Client: The target is small ribosomal subunit protein uS4 from Korarchaeum cryptofilum: MGDIRKHRKKYERPYKPWDRRVLEETNRLAGYYGLRNKRELWRMSFLAKKYRRIARQLLAAPKSESWKVEPIIKKLQALGILSKDATLDDLLDLSVEQFLERRLQTIVWRKGFAKSPYMARQLITHGHIRVNGRRIRQPSYLVKIEEEDKIECLHPSCLEVEKEVR

The starting nanobody is: EVQLVESGGGVVQPGGSLRLSCAASGFTFKYAIMYWYRQAAGIERELIASIGSGGSTKYVDSVKGRFTISRDNSENTMYLQMNSLRAEDTGLYYCAANVVRPDSGDVVRYWGQGTLVTVSS

Consultant: The structures, and whether each replacement strengthens, weakens or maintains binding, are computed rather than measured.

Client: Numbering sequentially along each chain, the first step changes the binder's glycine 54 to alanine in CDR2, plus valine 100 to alanine, aspartate 106 to arginine and valine 107 to isoleucine in CDR3. What happens?

Consultant: The set is predicted to be neutral. Neither design has a reliable placement on the target, so the start remains our reference, the best design so far.

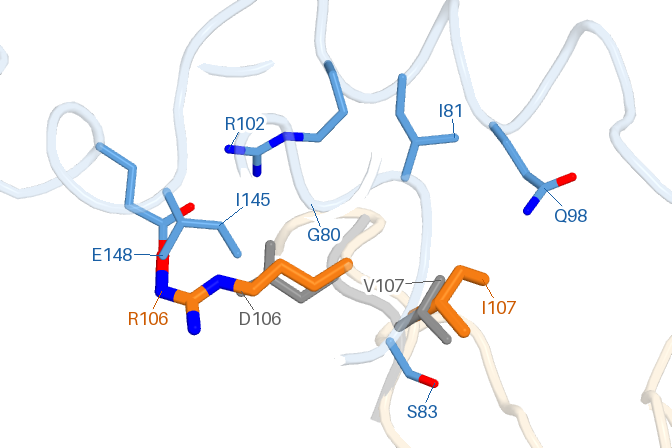
Valine 107 to isoleucine and aspartate 106 to arginine near target Arg102 and Ile145, with old side chains gray, new ones orange and target residues blue. Dashes in these pictures mark polar contacts in a single prediction; the text goes by what most predictions agree on, which may be fewer bonds.

Client: What about glycine 54 to asparagine?

Consultant: No change in binding is expected. With a polar amide in CDR2, the binder's position is still uncertain.

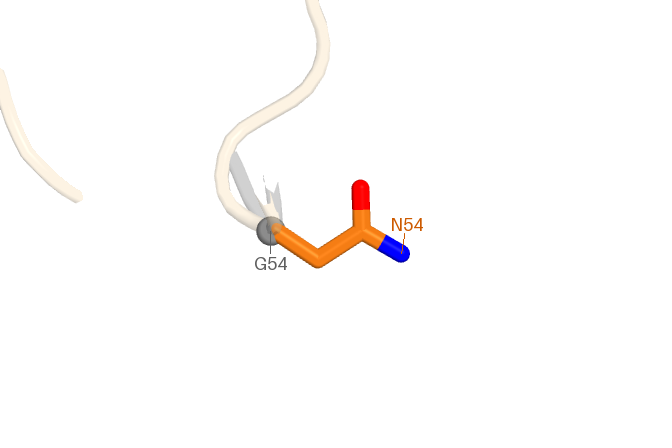
Glycine 54 to asparagine, with no target residue close enough to draw.

Client: And glycine 52 to asparagine, serine 53 to lysine and serine 56 to tyrosine in CDR2, with asparagine 98 to tyrosine in CDR3?

Consultant: Together they are predicted to be neutral. These larger side chains yield no dependable interface to interpret.

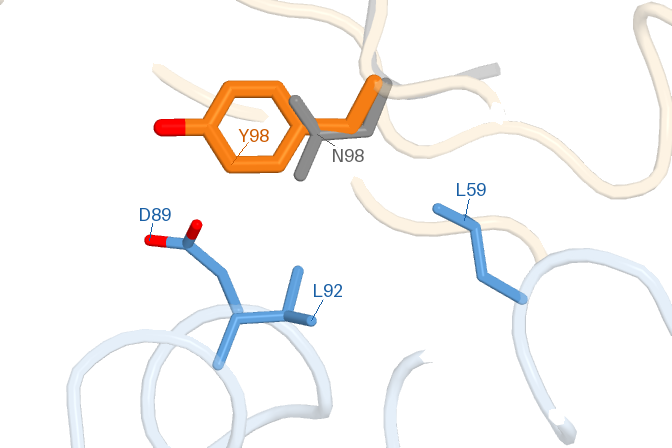
Asparagine 98 to tyrosine near target Leu59, Asp89 and Leu92.

Client: How does valine 107 to arginine fare?

Consultant: It is expected to bind just as poorly. A long, positive side chain here leaves the complex unresolved.

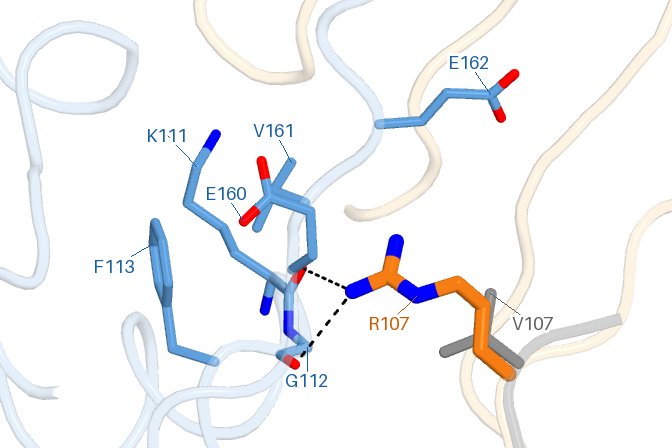
Valine 107 to arginine near target Phe113, Glu160 and Val161.

Client: In CDR1, what does tyrosine 31 to leucine do?

Consultant: The prediction is neutral. Exchanging the ring for an aliphatic branch gives no credible binding mode.

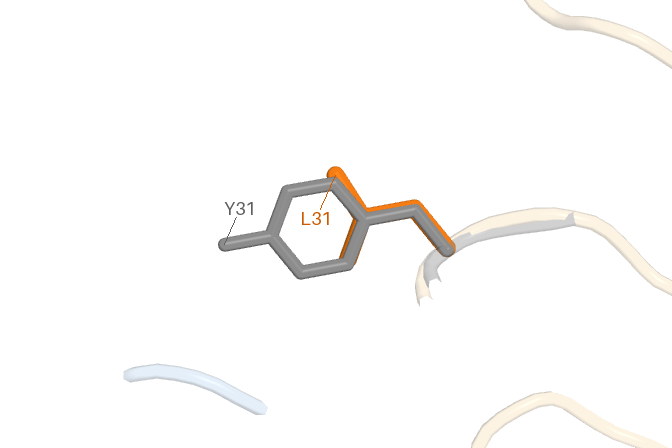
Tyrosine 31 to leucine, with no target residue within drawing range.

Client: Suppose we combine lysine 58 to asparagine in CDR2 with valine 100 to proline, aspartate 106 to arginine and valine 107 to leucine?

Consultant: That is predicted to be neutral too. No contacts can be trusted, and the start remains the reference.

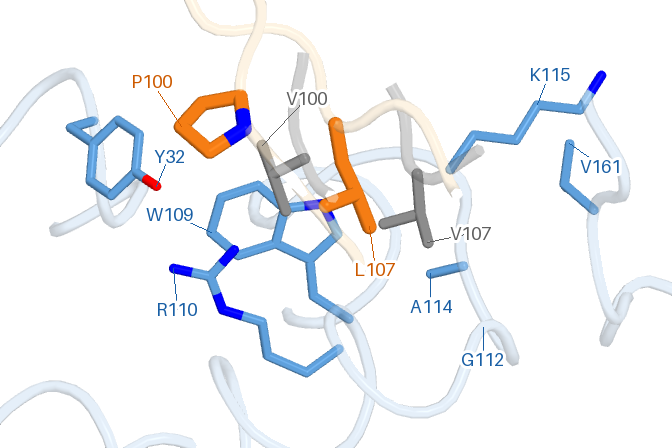
Valine 107 to leucine and valine 100 to proline near target Tyr32, Trp109 and Lys115.

Client: What about valine 107 to isoleucine alone?

Consultant: It is predicted to improve binding greatly, and becomes the reference. The binder now has a well-defined position, with its Ile107 against target Trp109, Arg110 and Lys115. The extra carbon plausibly fills space between the indole and the hydrocarbon stems of those basic residues. The first step also contains this replacement, so its companions there apparently cancel the benefit.

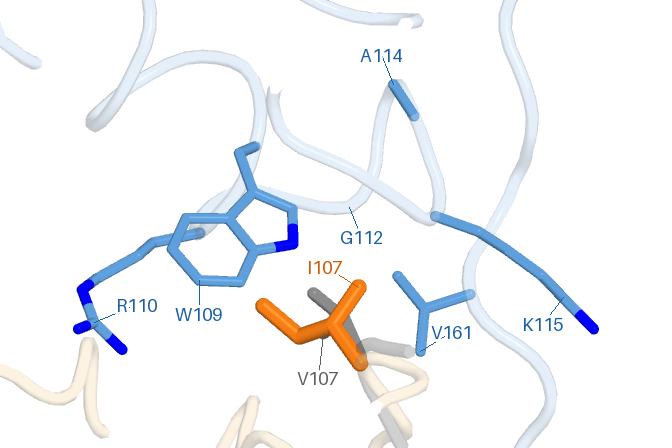
Valine 107 to isoleucine beside target Trp109, Arg110 and Lys115.

Client: From there, what does valine 100 to tyrosine do?

Consultant: It is expected to give a weaker binder, so valine stays. Binder Val100 rests on target Trp109, and tyrosine reaches target Tyr32 as well. However, binder Arg109 loses a backbone hydrogen bond with target Glu164, and binder Arg101 approaches the like charge of target Arg166. The ring may shift the binder at a cost that outweighs its new contacts.

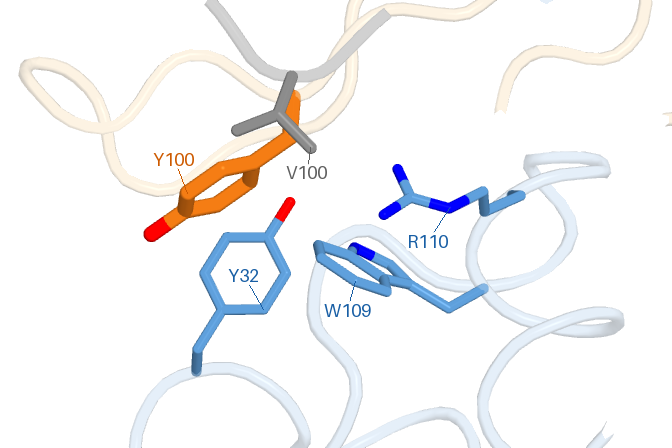
Valine 100 to tyrosine beside target Tyr32, Trp109 and Arg110.

Client: And isoleucine 107 to proline?

Consultant: That is predicted to be strongly deleterious and is dropped. The packing against target Trp109, Arg110 and Lys115 gives way to an uncertain placement. Proline restricts the backbone and lacks an amide hydrogen, either of which could disrupt this loop's fit.

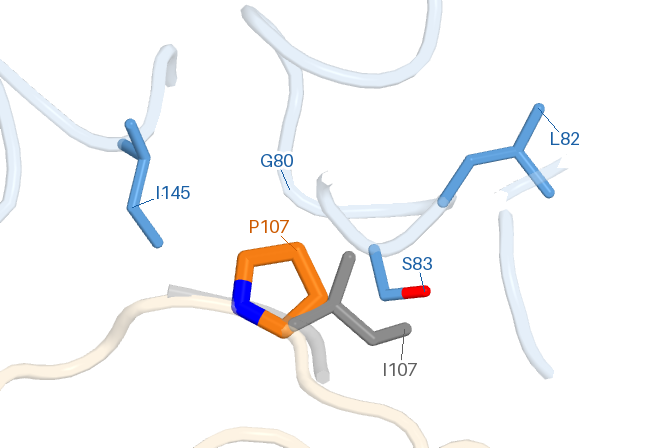
Isoleucine 107 to proline near target Gly80, Leu82 and Ile145.

Client: How about glycine 105 to histidine, in CDR3?

Consultant: It is predicted to be beneficial and joins the reference. Glycine has no consistent partner, whereas histidine lies against target Tyr32, Ser116, Pro117 and Tyr118. Its side chain hydrogen-bonds to the backbone of target Gly31, and its backbone to target Trp109. A polar ring seems to suit this aromatic patch, despite losses elsewhere, including binder Asn98's bond to the backbone of target Lys111.

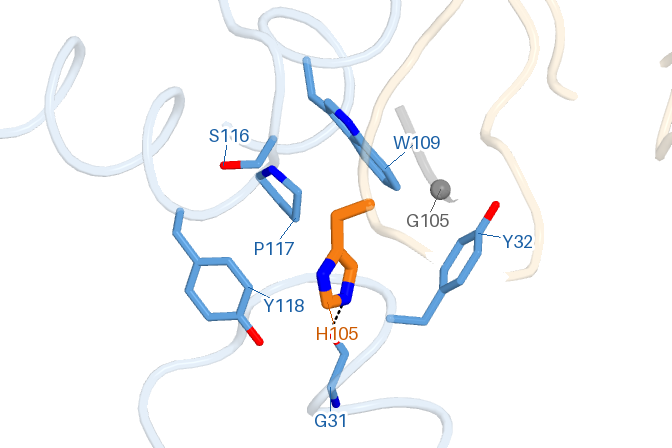
Glycine 105 to histidine among target Gly31, Tyr32, Pro117 and Tyr118.

Client: What follows from valine 100 to leucine?

Consultant: A much weaker binder is expected, and the reference stands. Valine touches target Tyr32 and Trp109, while leucine leaves no convincing complex. Taken with tyrosine, this suggests that the space favors a compact side chain.

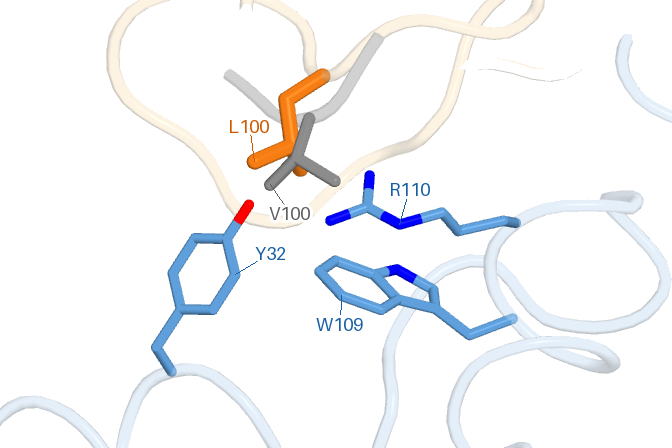
Valine 100 to leucine beside target Tyr32, Trp109 and Arg110.

Client: And histidine 105 to phenylalanine?

Consultant: It is predicted to impair binding, so histidine stays. Phenylalanine still meets target Tyr32, Pro117 and Tyr118, but its ring cannot hydrogen-bond to target Gly31. Binder Ile107 also loses contact with target Arg110. Aromatic packing alone appears less suitable than packing with some polarity.

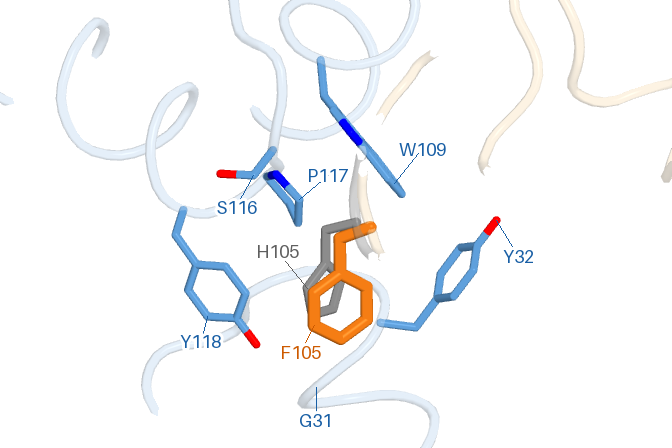
Histidine 105 to phenylalanine among target Gly31, Tyr32, Pro117 and Tyr118.

Client: What about histidine 105 to arginine with isoleucine 107 to valine?

Consultant: The pair is predicted to be slightly beneficial, and both carry forward. Binder Arg105 keeps the hydrogen bonds to target Gly31 and Trp109, trading contact with target Ser116 and Pro117 for packing against Trp109. Binder Val107 touches target Trp109 and Val161, without isoleucine's contacts to Arg110 and Lys115. Binder Asn98 regains its bond to target Lys111. Neither replacement can take sole credit, but isoleucine is evidently dispensable in this background.

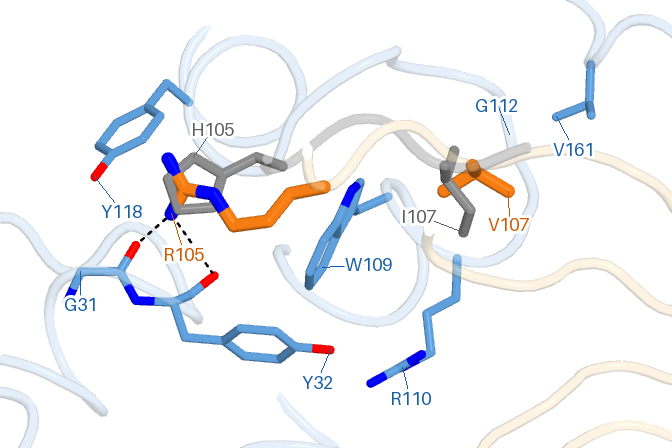
Histidine 105 to arginine and isoleucine 107 to valine near target Gly31, Tyr32, Trp109 and Val161.

Client: In CDR2, how does serine 53 to proline fare?

Consultant: It is predicted to be deleterious, so serine remains. Serine hydrogen-bonds to target Glu148 through both its hydroxyl and its backbone, whereas proline merely touches it. Losing both donors beside a carboxylate probably costs more than is recovered by new bonds from binder Tyr35 and Tyr37 to target Glu162.

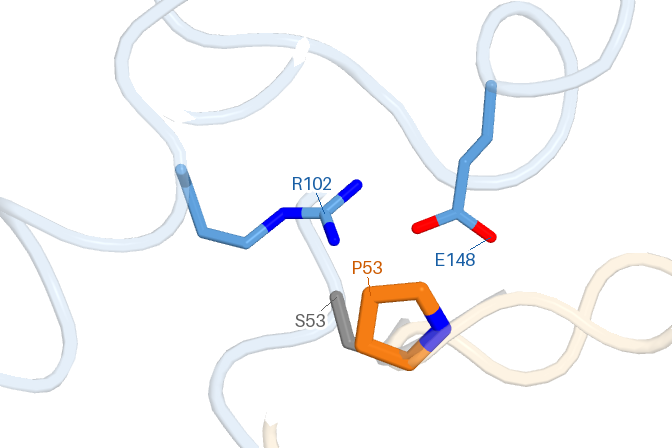
Serine 53 to proline beside target Arg102 and Glu148.

Client: And arginine 105 to tryptophan?

Consultant: That is predicted to impair binding severely and is discarded. Arginine bonds to target Gly31 and lies among the target's aromatic rings, but with tryptophan the binder cannot be placed reliably. The rigid double ring may be too broad for this site.

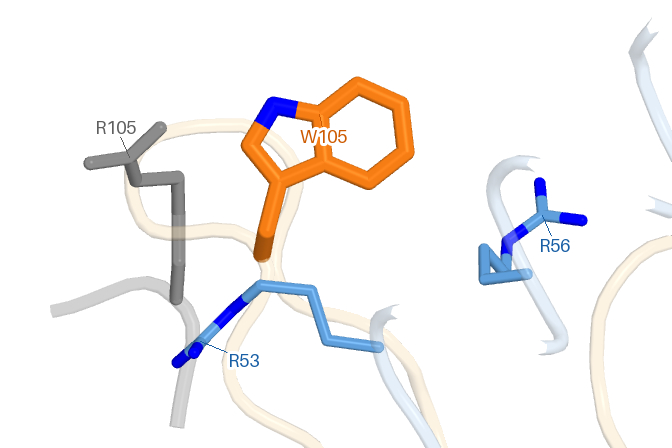
Arginine 105 to tryptophan near target Arg53 and Arg56.

Client: What does glycine 54 to alanine do on its own?

Consultant: A stronger binder is expected, making this the reference. Glycine's backbone hydrogen bond to target Glu148 gives way to packing against target Gly80 and Ile145. Binder Ser53 also loses its backbone bond to that glutamate, and binder Ser56 leaves target Ile145. Covering a small nonpolar patch with a methyl group may be worth more than those contacts.

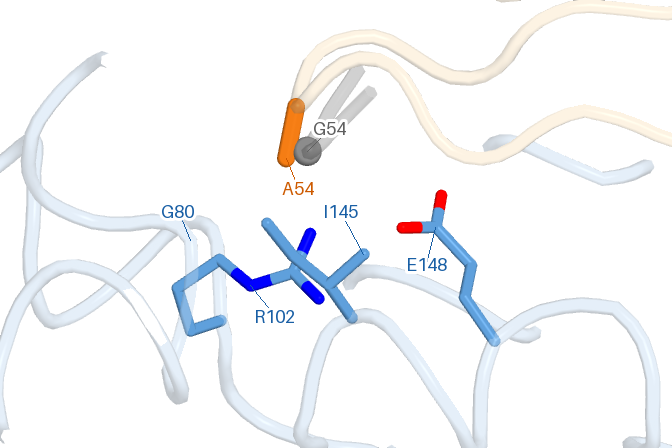
Glycine 54 to alanine beside target Gly80, Ile145 and Glu148.

Client: How about arginine 105 to histidine?

Consultant: It is predicted to be slightly deleterious, leaving the reference unchanged. Histidine keeps the contact with target Tyr32 and the backbone bond to target Trp109, but here misses target Gly31. Binder Asp106 loses its salt bridge to target Lys115, and binder Ala54 its contact with target Ile145. Arginine's reach may help in this setting.

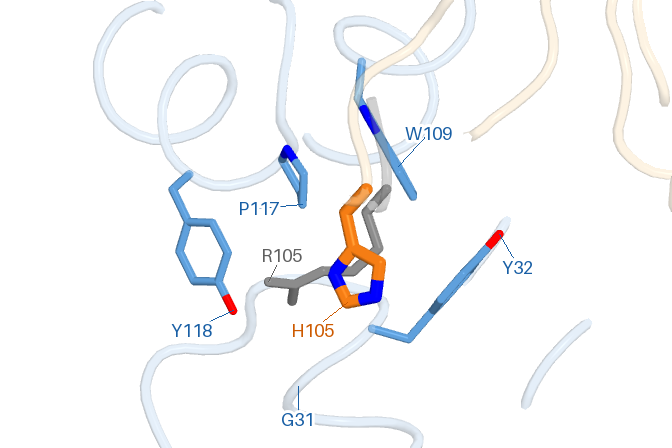
Arginine 105 to histidine beside target Gly31, Tyr32 and Trp109.

Client: And tyrosine 31 to leucine and isoleucine 33 to tyrosine in CDR1, with arginine 105 to histidine and valine 107 to isoleucine?

Consultant: The combination is predicted to improve binding, and all four are kept. Binder Leu31 preserves the contacts with target Glu101 and Arg110. Binder Tyr33 still lies against target Arg110 and Lys111, adding packing and a hydrogen bond to target Glu148. Binder His105 again lacks the bond to target Gly31. Binder Ile107 trades packing on target Lys115 for Arg110 and Val161, while retaining Trp109 and the backbone bond that Val107 makes with Lys115 in the reference. Tyrosine's hydroxyl reaching the carboxylate is a plausible contributor, but this step does not isolate it.

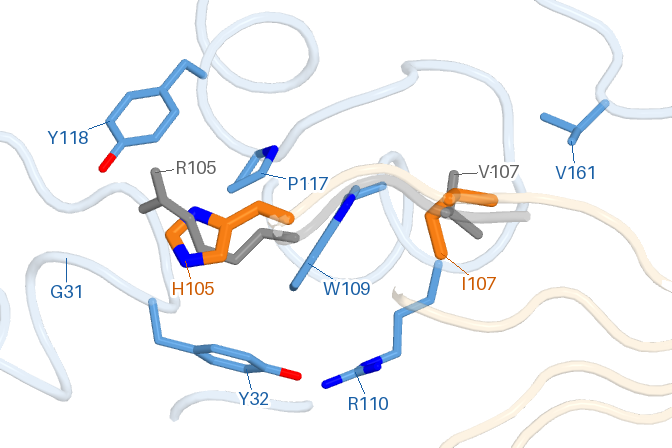
Arginine 105 to histidine and valine 107 to isoleucine near target Tyr32, Trp109, Arg110 and Val161.

Client: Which design is best overall?

Consultant: That last one, which is expected to be a far stronger binder than the start: EVQLVESGGGVVQPGGSLRLSCAASGFTFKLAYMYWYRQAAGIERELIASIGSAGSTKYVDSVKGRFTISRDNSENTMYLQMNSLRAEDTGLYYCAANVVRPDSHDIVRYWGQGTLVTVSS

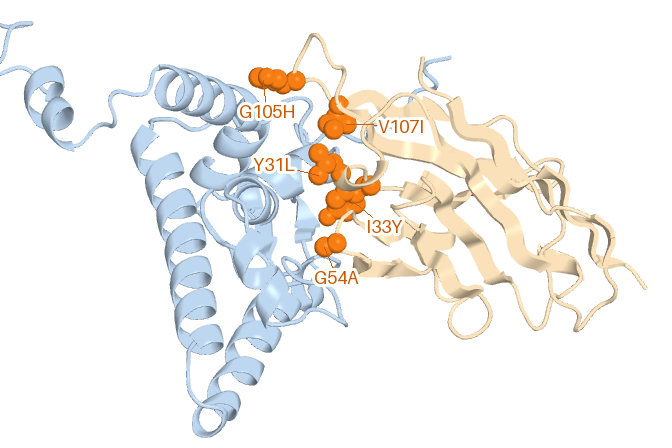
The whole final complex, with the target pale blue, the binder pale orange and side chains that differ from the start as orange spheres.

Client: What does this target want from a binder?

Consultant: The predictions favor a CDR3 fitted around target Trp109. That means compact valine at binder position 100 and a beta-branched hydrophobic residue at 107, where isoleucine first establishes the interface and valine serves in some later backgrounds. At 105 they favor histidine or arginine, polar side chains that can lie against target Tyr32.

Around that core, they favor alanine at binder position 54 beside target Gly80, and hydrogen-bond donors near target Glu148: binder Ser53 and possibly Tyr33. They disfavor proline at binder positions 53 and 107, leucine or tyrosine at 100, and phenylalanine or tryptophan at 105.